Interviewer: The target is an Mce-associated membrane protein from Nocardia huaxiensis: MAHADIGTGSAGFGQNDEQRAESIASDYAVGAATVDYRDFDSWQQRLKANTTPQLAAEFDGSAAQLREIIVPLRWVSTASLLAAKVISSSNGVYQVDVFIDSTATTTQSPSPVRTTITYKLTVDRNQGWKISDVSGNQF

The starting binder is a nanobody, numbered sequentially: QVQLQESGGGLVQAGGSLRLSCAASGSISRFSAFGWYRQAPGKQREFVAISLFFLPNYAGSVKGRFTISRDNAKNTVYLQMNSLEPEDTAVYYCNVYIDGEKYWGQGTQVTVSA

Here is the predicted structure of the unmutated complex.
Amino acid sequence: MAHADIGTGSAGFGQNDEQRAESIASDYAVGAATVDYRDFDSWQQRLKANTTPQLAAEFDGSAAQLREIIVPLRWVSTASLLAAKVISSSNGVYQVDVFIDSTATTTQSPSPVRTTITYKLTVDRNQGWKISDVSGNQF
Amino acid sequence: QVQLQESGGGLVQAGGSLRLSCAASGSISRFSAFGWYRQAPGKQREFVAISLFFLPNYAGSVKGRFTISRDNAKNTVYLQMNSLEPEDTAVYYCNVYIDGEKYWGQGTQVTVSA
């Protein structure tokens, strides 16, 4: 696992900034992968938390569609952090990969299914350490 | 109107792999849910996989063998199918969920020979 460097800003110590970006991204990813259909509003708030206004607005634009899937499918998932790593950084903008161990059930998969989820998150120190972008991969 | 086009099906021997693609036309939110379903002759269409806000969920029968993924830049969803078995033989359909409705592709045939 990569070490954290001290940031490019003051004092030349990047390690604290990378660790902070990894912590912020990890908290977001764990929250995003934790779903309980009985409390969709809480999940929606977690997806918007600590995000830029533009990203939050994009989530709000999709929320009704996501609710229409999660609630009828009775989607429940849990999430644990496996790892988080800053892959690159430039000018206070950090690209962070986060790996999550998740187990989920739905009406279409009632036996628990365990997966590894990868989130790719952009954390922007210049926008108050907010998440400015989110995407994900399956291996 | 969203249109979906599957590709990547074919004939493969048991133990082999295929990657299915599903290209969407038109603008679809990168946060939209996508799914894969399959239908064998004489059977009902059954669930295979769904991706919702990058969270995957799989039917138990394909867990560990199949992986759903998406490329938002290409507006395309994939199903990587490994360790294929004759029981996986079916027409595979992708779908997208918009306003509580499922929109389906035309399907692509996957045939797994013993």
């Amino acid at each position: 696992m990569a070490h954290a460097d001290i940031g490019t800003g003051s004092a030349g110590f990047g390690q604290n900034d990378e660790q902070r970006a990894e912590s912020i991204a990890s908290d977001y990813a764990v929250g995003a992968a934790t779903v309980d259909y009985r409390d969709f509003d809480s999940w929606q708030q977690r997806l918007k938390a600590n995000t830029t206004p533009q990203l939050a607005a994009e989530f709000d634009g999709s929320a009704a569609q996501l609710r229409e899937i999660i609630v009828p499918l009775r989607w429940v998932s849990t999430a644990s952090l496996l790892a988080a790593k800053v892959i690159s950084s430039s000018n206070g903008v950090y690209q962070v990969d986060v790996f999550i161990d998740s187990t989920a059930t739905t009406t279409q998969s009632p036996s628990p299914v365990r997966t590894t989820i990868t989130y790719k998150l952009t954390v922007d120190r210049n926008q108050g350490w907010k998440i400015s972008d989110v995407s994900g991969n399956q291996f | 109107q969203v249109q979906l086009q599957e590709s990547g099906g074919g004939l493969v021997q048991a133990g082999g792999s295929l990657r299915l693609s599903c290209a969407a036309s038109g603008s679809i939110s990168r946060f939209s849910a996508f799914g894969w379903y399959r239908q064998a002759p004489g059977k009902q269409r059954e669930f295979v996989a769904i991706s919702l806000f990058f969270l995957p969920n799989y039917a138990g029968s394909v867990k560990g063998r199949f992986t759903i993924s998406r490329d938002n830049a290409k507006n395309t969803v994939y199903l990587q199918m490994n360790s294929l078995e004759p029981e996986d033989t079916a027409v595979y359909y992708c779908n997208v969920y918009i306003d509580g409705e499922k929109y389906w592709g035309q399907g692509t045939q996957v045939t797994v020979s013993a």

How does it sit?

Designer: Its CDR2 lies across the target's helices and strands, with Leu52 and Phe53 against hydrophobic side chains, while Arg30 in CDR1 meets acidic ones. All structures and binding effects here are computed and would need checking by experiment.

Interviewer: The first round is F53M/F54M/Y58D. In CDR2, Phe53 contacts target Trp43, Leu47 and Phe59, Phe54 contacts Tyr119, and Tyr58 lies against Val113 and Thr115. Is binding affected?

Designer: Predicted binding weakens sharply. The binder shifts, and Met53 and Asp58 hardly reach the target, though Met54 bonds to Tyr119 through its backbone. Losing three rings probably sacrifices too much hydrophobic contact.

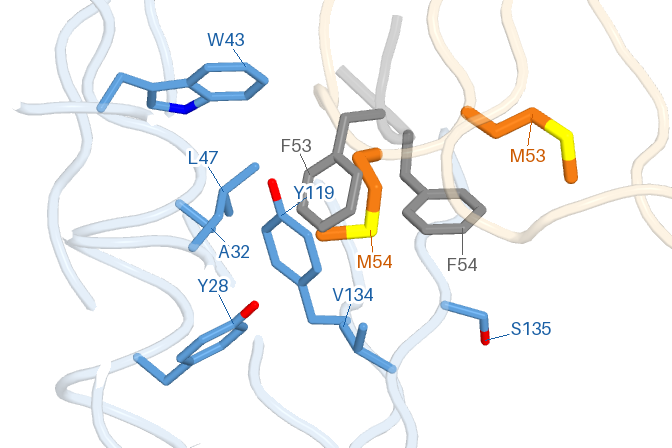
F53M and F54M near target Trp43 and Tyr119, with old side chains gray, new ones orange and target residues blue. Throughout, dashed lines are the polar contacts of just the one model drawn; a bond that most other predictions lack is treated as absent in the text.

Interviewer: Binder Arg30 forms salt bridges with target Glu58 and Asp133, Ile50 touches Trp75, and Asn57 hydrogen-bonds to Thr106. Does R30L/I50L/N57R at least match the start?

Designer: No, it is predicted to fall far short, with no reliable placement on the target. Leucine cannot form those salt bridges, which may contribute.

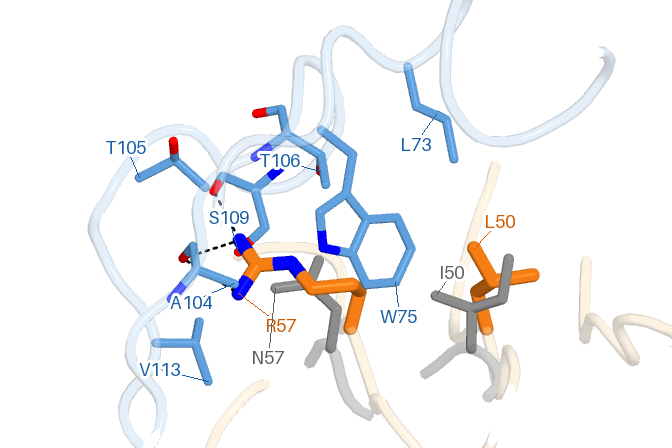
I50L and N57R near target Trp75 and Thr106.

Interviewer: Binder Phe31 contacts target Leu55, Glu58, Phe59 and Val134, while Leu52 nestles among Trp43, Leu66, Ile69, Ile70 and Trp75. Should F31Q/L52Y help?

Designer: No, expect a large decline. Gln31 keeps only Glu58 and Phe59, and Tyr52 only Leu66 and Trp75. Tyrosine may fit leucine's hollow poorly.

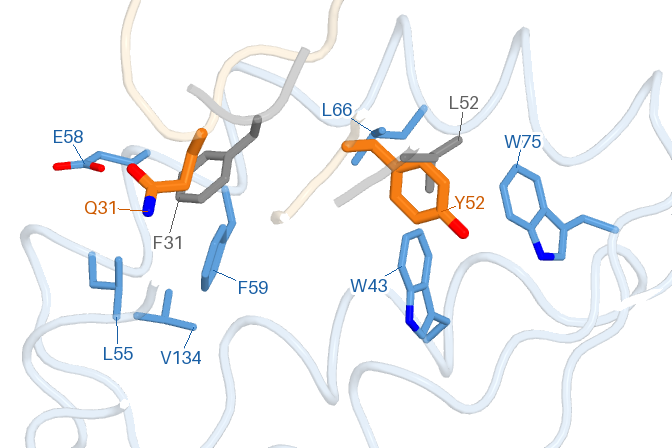
F31Q and L52Y near target Phe59, Leu66 and Trp75.

Interviewer: Next is F31R/L55Y/P56F. Besides Phe31, it replaces binder Leu55, against target Ala33, and Pro56, against Thr115, Ile117 and Gln138. An improvement?

Designer: No, a big step backward in the predictions. The binder shifts, Tyr55 meets Trp75, and Phe56 lies along Gly136 to Gln138. Arg31 pairs with Glu58 and Asp133 while Arg30 loses Glu58, so the arginines may compete.

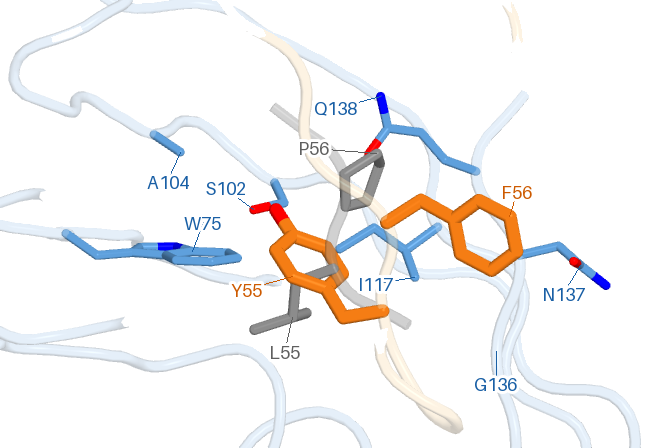
L55Y and P56F near target Trp75, Ile117 and Gln138.

Interviewer: Is the binder improved by I50V/L55Y, where the old residues touch target Trp75 and Ala33 respectively?

Designer: It appears not; predicted binding worsens. Val50 adds target Ile69 and Tyr55 hydrogen-bonds to Ser102, but binder Asn57 loses its bond to Thr106 and Pro56 loses contacts. The larger ring may displace its neighbours.

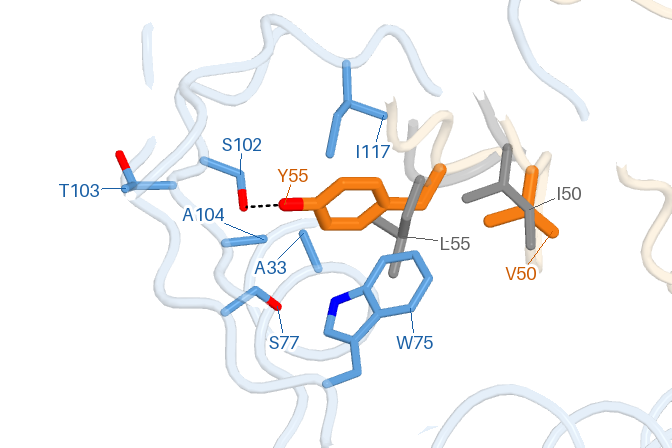
I50V and L55Y near target Ala33, Trp75 and Ser102.

Interviewer: F31D/F53V/N57V replaces both binder rings touching target Phe59, plus the asparagine bonded to Thr106. What happens to recognition?

Designer: Predicted recognition suffers badly, and no dependable binding arrangement emerges. Hydrophobic contact and a hydrogen bond may be lost together.

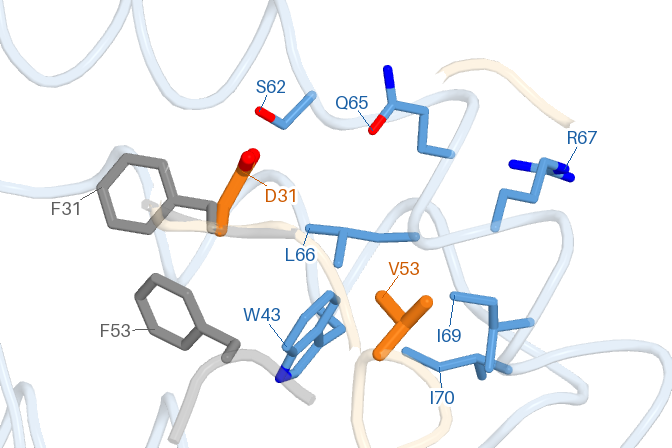
F31D and F53V, overlaid on the earlier design's pose, near target Trp43, Ser62 and Leu66.

Interviewer: F31D/Y97R again removes the ring beside target Phe59, along with CDR3's Tyr97, which touches Ile69. Does it affect binding?

Designer: Not appreciably, by prediction. Asp31 hydrogen-bonds to target Ser62, and Arg97's backbone to Gln65. Phe31 thus looks replaceable, which points suspicion for the previous round toward positions 53 and 57.

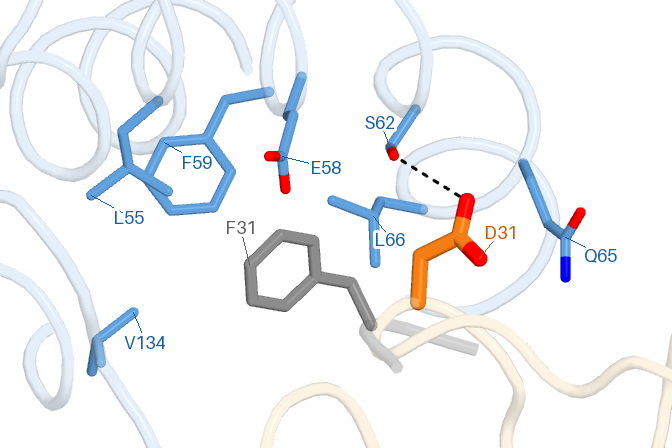
F31D near target Phe59, Ser62 and Leu66.

Interviewer: R30Y/N57Y replaces the partners of target Glu58 and Asp133 and of Trp75 and Thr106. Does it hold level with the start?

Designer: No, it is predicted to fall well below. Tyr30 only grazes the acids. Tyr57 keeps the Thr106 bond, but binder Phe47, Ile50 and Tyr58 lose contacts. Lost charge and crowding could both matter.

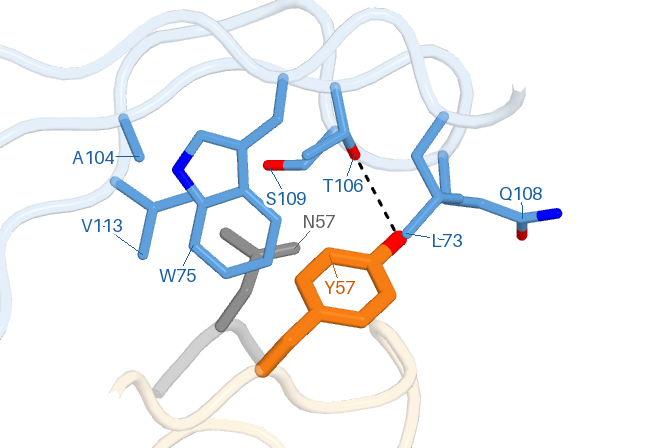
N57Y near target Trp75, Thr106 and Gln108.

Interviewer: Binder Ser29 hydrogen-bonds to target Ser62, Pro56 contacts Thr115, Ile117 and Gln138, and Asp99 brushes Gln65. Should we expect gains from S29A/P56V/D99Y?

Designer: Yes, improvement is expected, and this becomes the best design so far. Ala29 makes no lasting contact, Val56 keeps Ile117, and Tyr99 still only brushes Gln65. Binder Ala33 and Tyr37 gain target Ile69 and Gln108. Replacing proline may let the loop settle differently, but no mutation can be credited individually.

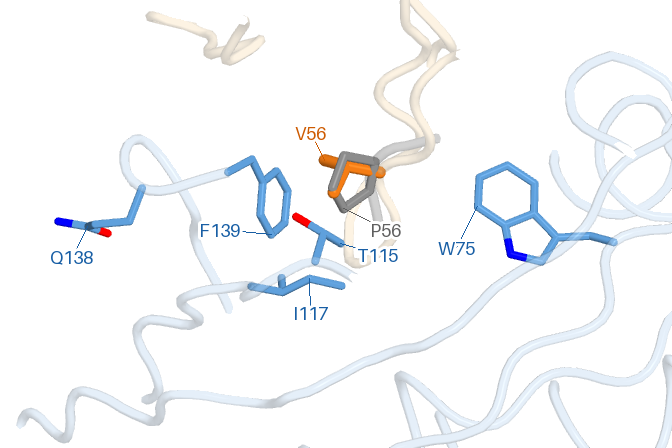
P56V near target Thr115, Ile117 and Gln138.

Interviewer: On that design, Phe54 contacts target Ala32, Leu47, Phe59, Tyr119 and Val134, and Tyr97 contacts Glu68 and Ile69. Is F54Y/Y97S an improvement?

Designer: No, it's a predicted step backward. Tyr54 touches only Tyr119 and Ser135, and Ser97 just skims Gln65. The added hydroxyl may suit that largely hydrophobic pocket poorly, and serine gives up Ile69.

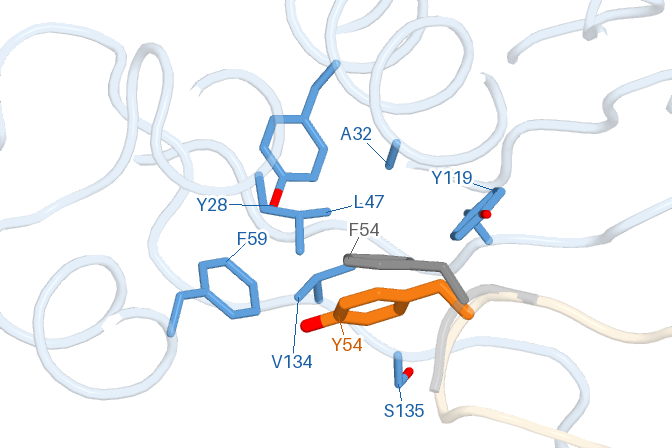
F54Y near target Leu47, Tyr119 and Val134.

Interviewer: Arg30 still pairs with the target's acids, and Phe53 now touches Phe59 and Val134. Does R30G/F53D improve things?

Designer: It appears not; predicted binding is far worse, without a trustworthy pose. Removing the positive charge and putting a negative one against hydrophobic residues are both plausible causes.

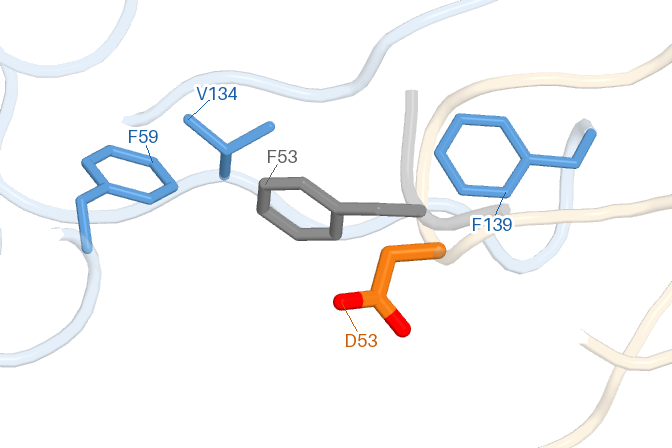
F53D, overlaid on the earlier design's pose, near target Phe59 and Val134.

Interviewer: Binder Ile50 and Asn57 both touch target Trp75, while Ser51 has no regular partner. How does I50V/S51M/N57Y affect recognition?

Designer: It suffers greatly in the model. Val50 keeps Trp75, Met51 reaches Gln138, and Tyr57 bonds to Ser109's backbone. However, binder Tyr58 loses its bond to Ser109 and Tyr37 loses Gln108. Bulk at 57 may again disturb its surroundings.

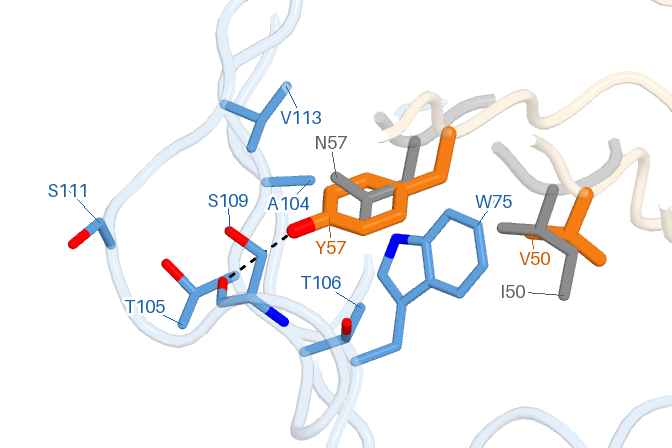
I50V and N57Y near target Trp75, Thr106 and Ser109.

Interviewer: F54L/Y97H changes the ring beside target Tyr119 and the tyrosine hydrogen-bonded to Glu68. Does binding change?

Designer: It seems to: predicted binding improves, making this the best design so far. Leu54 keeps the backbone bond to Tyr119 and contacts Val134 and Ser135. His97 keeps Ile69, and binder Leu52 regains Trp75. A smaller hydrophobic residue may seat the loop better, though either mutation could be responsible.

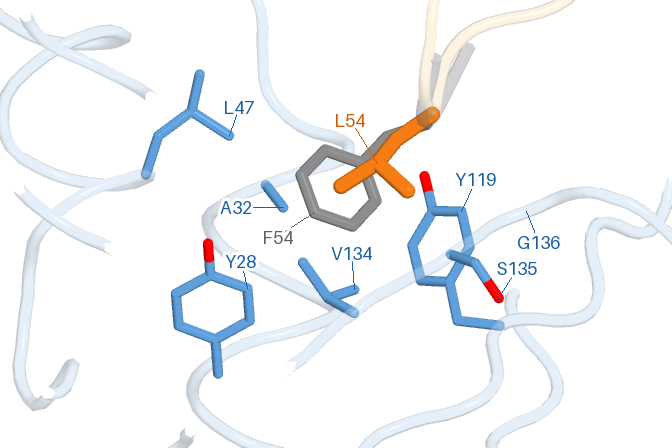
F54L near target Tyr119, Val134 and Ser135.

Interviewer: Now Leu54 sits by target Tyr119, Tyr99 grazes Gln65 and Glu68, and Gly100's backbone bonds to Glu68. Does L54V/Y99N/G100S keep up?

Designer: Yes, it is predicted to match, without displacing the best design so far. Val54 retains the Tyr119 bond, Asn99 remains peripheral, and Ser100 adds a bond to Glu68. Tyrosine at 99 therefore seems unnecessary.

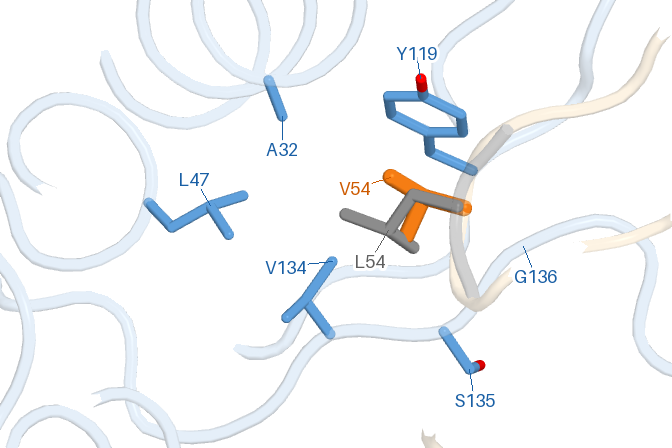
L54V near target Tyr119 and Ser135.

Interviewer: Arg30 holds its salt bridges, Phe53 touches target Phe59, and Tyr58 contacts Ser109 and Thr115. Should R30N/F53N/Y58W help?

Designer: No, expect a decline. Asn30 hydrogen-bonds to Glu58, Asn53's backbone to Asn137, and Trp58 keeps Ser109 while trading Thr115 for Phe139. Neutral hydrogen bonds probably cannot repay the lost charge pairing and aromatic contact.

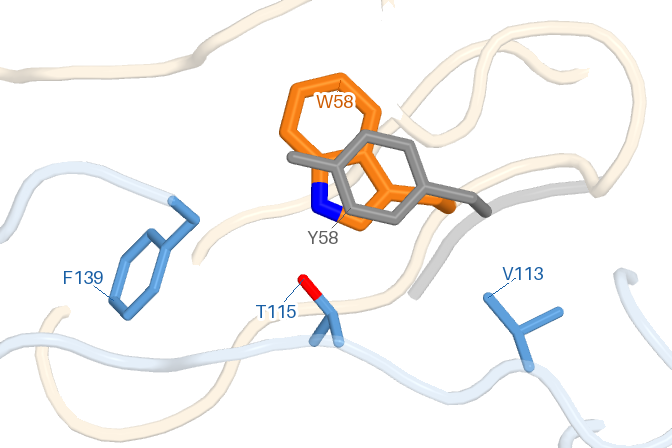
Y58W near target Thr115 and Phe139.

Interviewer: Binder Ile28 has no consistent contact, and Gly100 bonds to target Glu68. Is I28V/G100S an improvement?

Designer: No, it's predicted to be on par. Val28 also lacks a steady partner, and Ser100 only grazes Glu68, so serine's earlier bond looks unreliable.

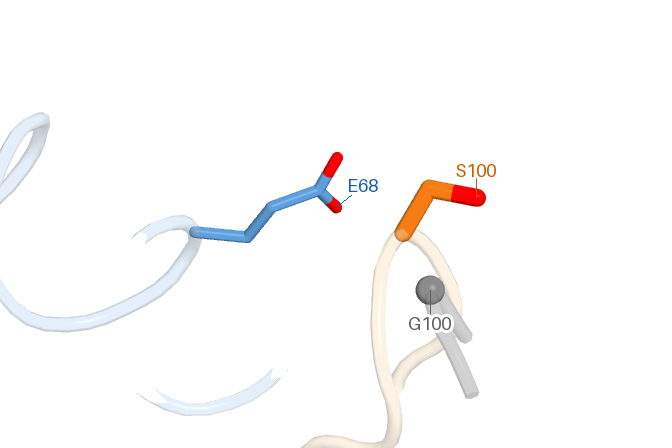
G100S near target Glu68.

Interviewer: Which design is best overall?

Designer: The one carrying S29A/F54L/P56V/Y97H/D99Y, predicted to bind far better than the start, with a confidently modelled interface: QVQLQESGGGLVQAGGSLRLSCAASGSIARFSAFGWYRQAPGKQREFVAISLFLLVNYAGSVKGRFTISRDNAKNTVYLQMNSLEPEDTAVYYCNVHIYGEKYWGQGTQVTVSA

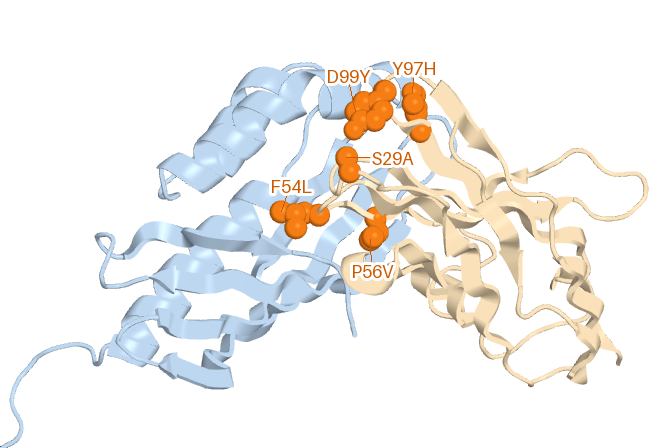
The final complex, target pale blue and binder pale orange, with side chains changed from the start as orange spheres.

Interviewer: What does this target want from a binder?

Designer: The predictions favor a hydrophobic CDR2 with polar anchors on either side. Binder Leu52 and Leu55 cover the patch around target Ile70 and Trp75, and Phe53 meets Phe59. Leucine or valine suits position 54, whose backbone bonds to Tyr119, and valine suits 56, against Ile117. The anchors are Arg30, paired with Glu58 and Asp133, and Asn57 and Tyr58, bonded to Thr106 and Ser109. Histidine at 97 preserves contact with Ile69, while 28, 99 and 100 look tolerant.

Every variant replacing Arg30, Phe53 or Asn57 is predicted to bind worse, as are those with tyrosine at 52, 54 or 55. Because mutations come in groups, these are patterns rather than isolated effects. They favor keeping those three residues and avoiding extra bulk in CDR2, even where a larger side chain gains contacts of its own.